# Reshaping a minibinder's interface with RimM

A proline sits on a strand of the ribosome maturation factor RimM from a Saprospiraceae bacterium, offering a binder both a nonpolar ring and a backbone oxygen. An 85-residue helical minibinder is modelled over this site. All structures and outcomes here are computed predictions, and no binding was measured.

Target sequence: MIDLVSIGYTGKPYGKDGQLKLRVEDKYIDDLLKSNAVFINLDGSKVPFIHSKISVGSHILIQLDDIDNPQAASELVSKEILIESKFISAQPESEEASVNDFIGFKVYNQDKDYVGTISDVIQNPHQVLLEINTVETTFLMPFHSDLVIDVDPMAGNIFLEIVDGLTSL

Starting binder: DDDDDDDDDDERYRAAARRLRFEFAFIRENIDDVDEESLERFFSAFEALIIIEATLNLSKRQKSSAEILQSLFLELLDAVSESLQ

Structure prediction before any mutation:
Amino acid sequence: MIDLVSIGYTGKPYGKDGQLKLRVEDKYIDDLLKSNAVFINLDGSKVPFIHSKISVGSHILIQLDDIDNPQAASELVSKEILIESKFISAQPESEEASVNDFIGFKVYNQDKDYVGTISDVIQNPHQVLLEINTVETTFLMPFHSDLVIDVDPMAGNIFLEIVDGLTSL
Amino acid sequence: DDDDDDDDDDERYRAAARRLRFEFAFIRENIDDVDEESLERFFSAFEALIIIEATLNLSKRQKSSAEILQSLFLELLDAVSESLQ
């Protein structure tokens, strides 16, 4: 299976040769430059395009091989753009390994009240979600290091800042 | 004299490449349900690109692009083969 990672969106045509402005997340710019093809989502179909030039300046500009005029480029405006996952260097493998160590930890909130136990960690290119099993339910919360109040690895306890409404929804 | 051979070769390459790019997307998105007809179209699009590359005067950029498309074709073919097993 060829796996694709969404890196941003196409913008308006630029110049007479049918270049496209791109809105690419900063962490993916180097990955894009290493790629040899991009995929553009055309009505749910992710179609590969070979690129011949990528310029990074006040705008990120891409020249696609088959697109040589502004009218052709205009058909590709405001589309999701993706690259193959094999070019992604920002893959959070080291972050994934660190966060996965918390599976099985007991979770306490900012008031030191027991909330539940981490049952799983759901990782994607843009965010990490903790799956937390409480006595009555299971809920998901975003994970950032800024939410960590304290960790006791010997006891298997983690203290997280949790919005009270999140656990009751 | 009408010296349009390079432009005509360019258009034929672009048509073959476009055909392969769209067949690639179709196969990838239907990889669990690939039938014989769609595989025949996919292989036919690949063969057309190979013939174009072998018979026409492509620029260095077009030859490089054709190699990238062929690499993508082979990568997807491996994935199809694994899906059928």

Each step makes two substitutions in the parent sequence, the best design so far, so an outcome belongs to the pair.

## The proline strand and the target's N-terminus

Step 1 is R21Q/R61W. Binder R21 lies against target P48 and F49, hydrogen-bonds to the proline's backbone and forms a salt bridge with D66. Binder R61 touches target S52 and pairs with D65. At a quick pass, the change seems to hurt predicted binding badly. The variant cannot be placed reliably on the target, perhaps because two salt bridges go at once.

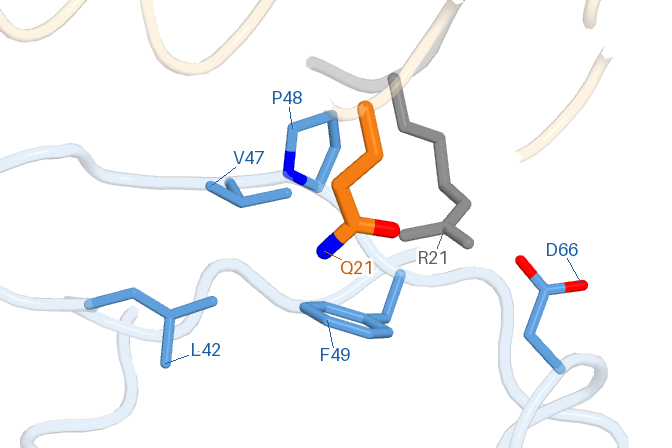
R21Q overlaid on the parent's pose, with the old side chain gray, the new one orange, and target residues including P48, F49 and D66 blue. In every panel, a dashed line is a polar contact in that particular model; only those that persist from model to model count as bonds in the text.

Step 2 is R28H/S65R. Binder R28 hydrogen-bonds to the backbone of target I2 and touches L4, while binder S65 meets target I50 and hydrogen-bonds to D65. The bottom line is poorer predicted binding. The histidine keeps the backbone bond and the arginine gains a salt bridge to target D65, but binder E29 loses its bond to target K46, and binder I31 leaves target M1. Those losses may outweigh the new charge pair.

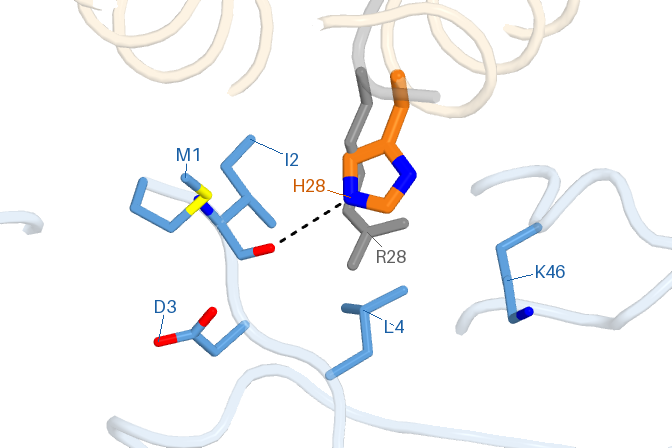
R28H beside target M1, I2, L4 and K46.

Step 3, R28F/S65Y, replaces the same hydrogen-bonding partners of target I2 and D65 with aromatic rings. Per the calculation, this appears to compromise binding severely. Binder F28 touches target I2, L4 and K46, and binder Y65 touches target I50, S52 and D65. Neither keeps its hydrogen bond, and binder E29 and I31 again lose contacts, suggesting that the rings disturb the fit.

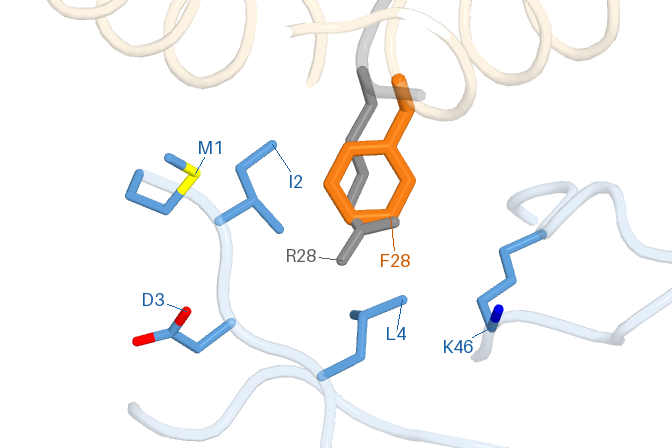
R28F with target I2, L4 and K46.

## The acidic loop and the face of helix 3

Step 4 is R14Q/L69Y. Binder R14 forms a salt bridge with target D68, and binder L69 rests on target I50. In modelled binding, the variant is inferior to the parent sequence. The glutamine simply touches target D66, while the tyrosine stays on I50. Removing a positive charge beside an acidic loop is a plausible cost.

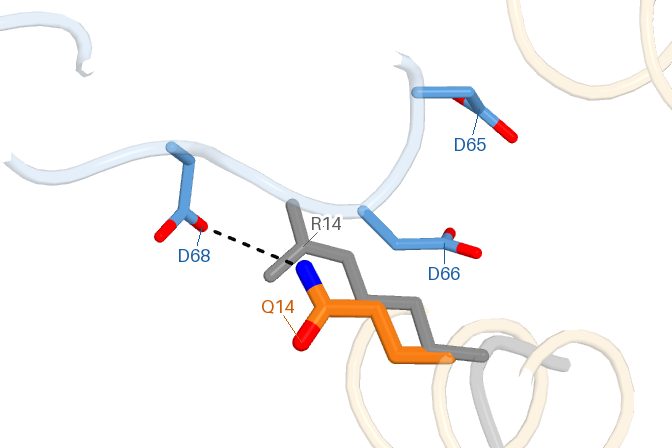
R14Q near target D65, D66 and D68.

Step 5 is I68A/E75K. Binder I68 contacts target N36 and I50. Binder E75 touches target I2 and pairs with K86, though it also lies near the like-charged E84. When the pair is introduced, predicted binding is greatly weakened. The alanine no longer reaches target N36, and the lysine puts a positive charge beside target K86. Both thinner packing and repulsion could contribute.

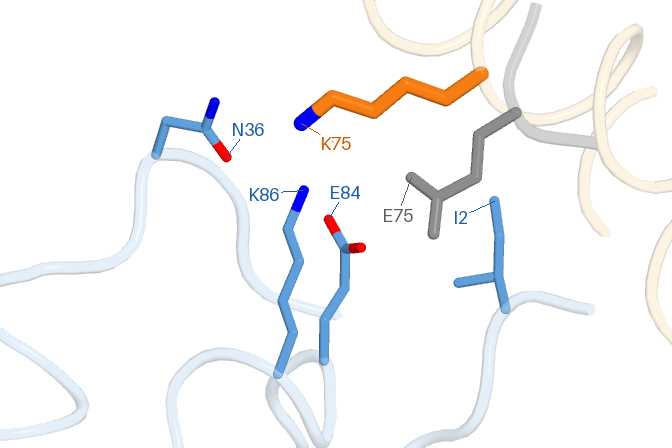
E75K among target I2, E84 and K86.

Step 6, S65F/I68M, changes two binder residues that share target I50, the first also bonding to D65 and the second touching N36. Per the model, this probably impairs recognition of the target. The phenylalanine only grazes target D65, and the methionine keeps I50 but misses N36. The added bulk apparently finds no useful surface to cover.

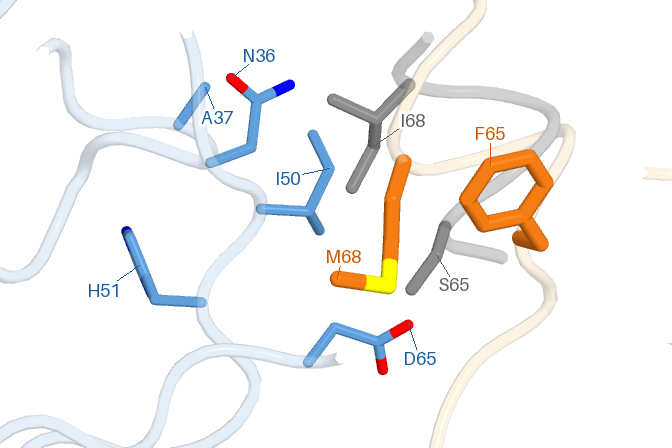
S65F and I68M with target N36, I50 and D65.

## Around target V47

Step 7 is A25S/I68L. Binder A25 sits against target V47, and binder I68 against target N36 and I50. On a quick look, predicted binding seems to suffer greatly. The leucine keeps both contacts, and the serine adds a hydrogen bond to the backbone of target K46. However, binder F22 leaves target V47 and binder E29 loses its bond to target S45, so helix 1 may sit less well.

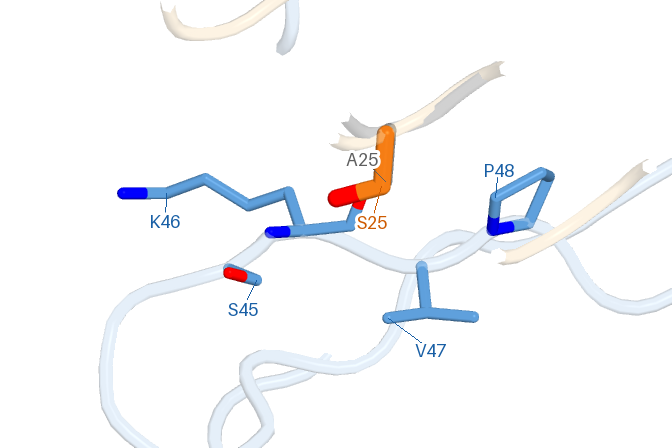
A25S facing target K46, V47 and P48.

Step 8 is F22D/E29I. Binder F22 leans on target V47, while binder E29 hydrogen-bonds to target S45 and the K46 backbone. The computed bottom line is much poorer binding. The aspartate finds no lasting partner, and the isoleucine merely brushes target G44 and S45. The chemistry looks mismatched twice, with a charge offered to a valine and a hydrocarbon to hydrogen-bond donors.

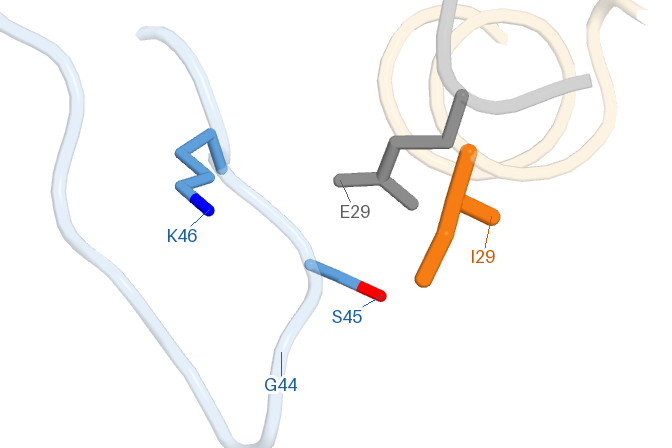
E29I beside target G44, S45 and K46.

Step 9 is A25V/I31V, at binder positions touching target V47 and M1 respectively. As a binder, the variant is predicted to be far inferior to the parent sequence. Both valines keep those contacts, but binder R21, F22 and E29 lose links to target F49, V47 and K46 respectively. As with serine, a side chain larger than alanine at position 25 may nudge the helix away.

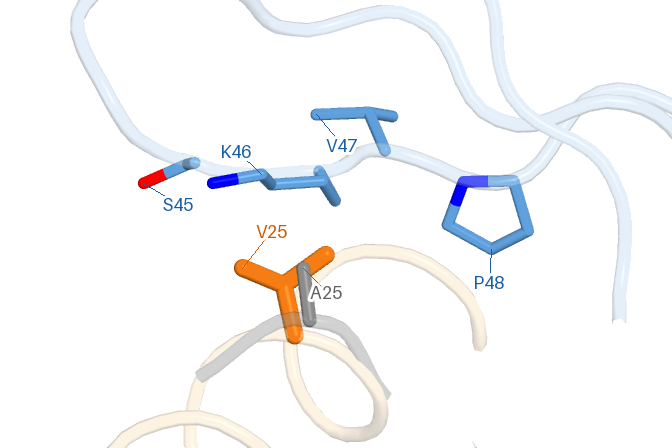
A25V with target S45, K46, V47 and P48.

Step 10 is F22Y/R61Q. Binder F22 covers target V47, and binder R61 touches target S52 and forms a salt bridge with D65. With these substitutions, predicted binding is improved, and the variant becomes the parent sequence. The tyrosine stays on target V47, while the glutamine keeps S52 and hydrogen-bonds to D65. That salt bridge thus seems dispensable, although the contacts do not explain the gain.

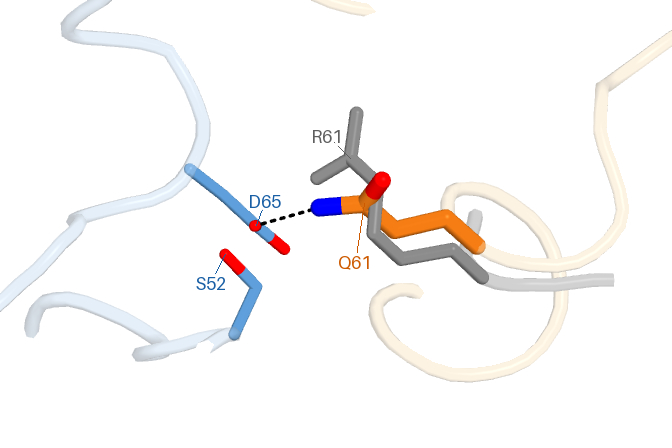
R61Q next to target S52 and D65.

## Around target P48 and I2

Step 11 is R21Y/Y22L. Binder R21 engages target P48, F49 and D66, and binder Y22 rests on target V47. Per the model, recognition is probably impaired severely. No dependable bound arrangement emerges. Tyrosine cannot reproduce arginine's salt bridge, and losing the neighbouring ring may add to the cost.

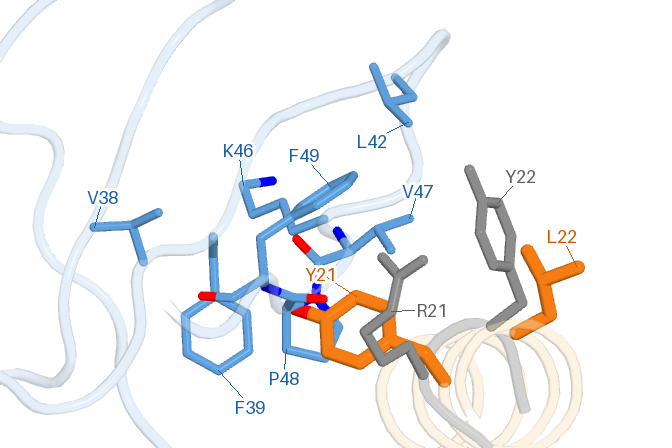
R21Y and Y22L overlaid on the parent's pose, near target V47, P48 and F49.

Step 12, R21Q/E75D, alters the binder's salt-bridge partners for target D66 and K86. A quick pass suggests that it hurts predicted binding. The glutamine still bonds to the backbone of target P48 but loses F49 and D66, the latter now pairing with binder R18. The aspartate keeps target K86 but not I2. Both shorter side chains seem to do only part of the original job.

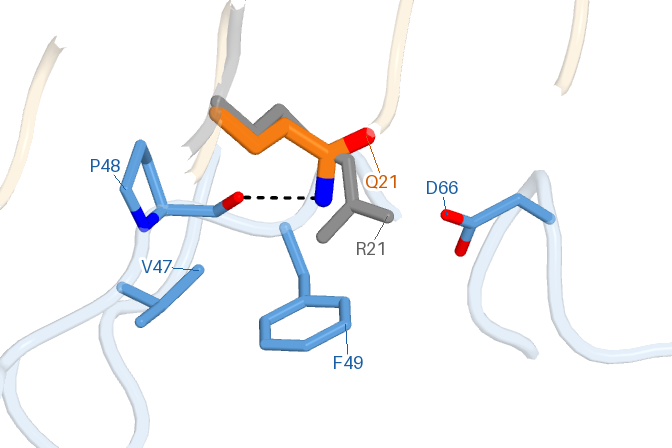
R21Q with target P48, F49 and D66.

Step 13 is Q61S/E75T. Binder Q61 contacts target S52 and D65, and binder E75 contacts target I2 and K86. The upshot is far poorer predicted binding. The serine scarcely reaches target D65, and the threonine keeps I2 without the salt bridge. Binder R21 also loses its bond to target P48, and binder L76 leaves target I2. Reach and charge both plausibly matter.

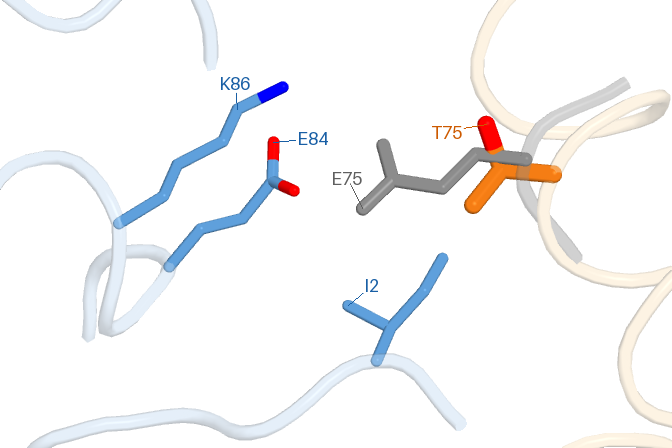
E75T among target I2, E84 and K86.

Step 14 is Y22P/L72I. Binder Y22 lies on target V47, while binder L72 lightly skims target I2, A37, P48, I50 and E84. In the prediction, the pair appears to compromise binding heavily. The complex is too uncertain to read contacts from. Proline lacks the backbone hydrogen that a helix relies on, so it may distort helix 1.

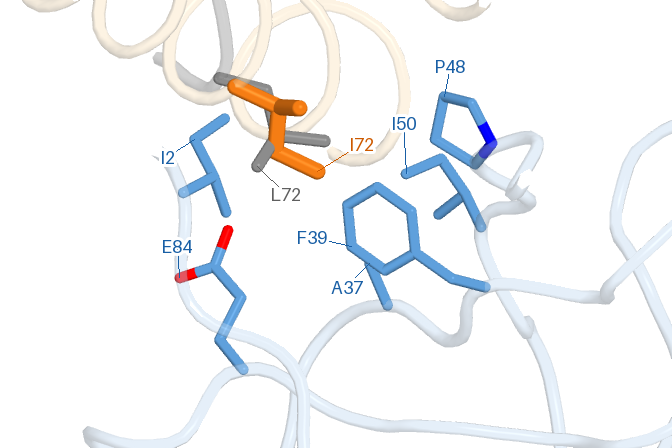
L72I surrounded by target I2, A37, F39, P48 and I50.

## Beside target I50 and H51

Step 15 is S64R/S65A. Binder S64 has no consistent target partner, and binder S65 touches target I50 and hydrogen-bonds to D65. In expected binding, the variant is superior to the parent sequence, and both substitutions are kept. The arginine bonds to the backbone of target H51, and the alanine fits against target I50 and D65. Binder Y13 gains a hydrogen bond to target D65, and binder R14 a salt bridge to target D66. A new backbone bond beside a compact residue may explain the benefit.

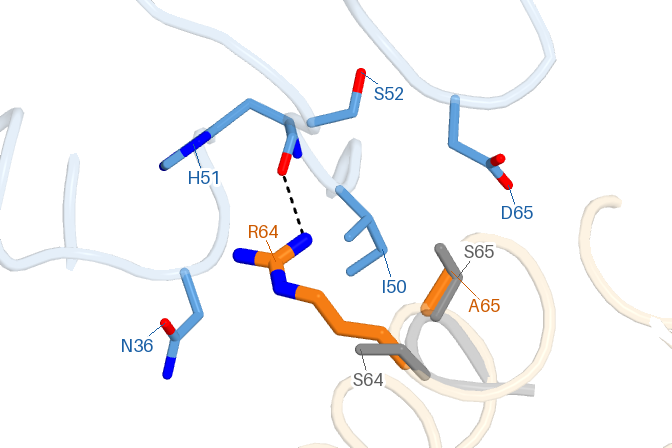
S64R and S65A with target I50, H51 and D65.

## The whole interface

The best design carries F22Y/R61Q/S64R/S65A. Its interface is modelled with confidence, and it is predicted to bind far better than the starting binder.

Final binder: DDDDDDDDDDERYRAAARRLRYEFAFIRENIDDVDEESLERFFSAFEALIIIEATLNLSKQQKRAAEILQSLFLELLDAVSESLQ

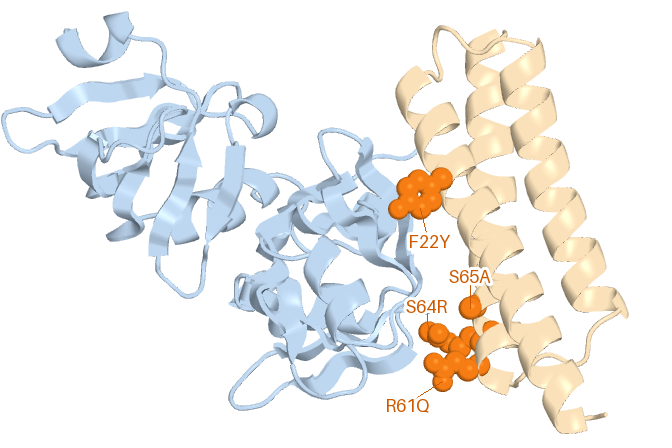
The final complex, with the target pale blue, the binder pale orange, and side chains that differ from the start as orange spheres.

On binder helix 1, the predictions favor arginines at 14 and 21 facing the target's acidic loop, with R21 also holding the backbone of target P48. They favor an aromatic ring at 22 and alanine at 25 against target V47, and binder R28 and E29 for hydrogen bonds to the target backbone. Binder F24, never varied, covers target I2, F39 and P48.

On binder helix 3, they favor glutamine at 61, which ends up bonded to target S52, and arginine at 64. Target I50 is best met by a small residue at 65, isoleucine at 68 and leucine at 69, while glutamate at 75 reaches both target I2 and K86.

Because substitutions came in pairs, each preference is an inference. With that caution, the predictions argue against bulk at binder positions 25 and 65, proline or aspartate at 22, replacing R21, and shortening E75 or reversing its charge.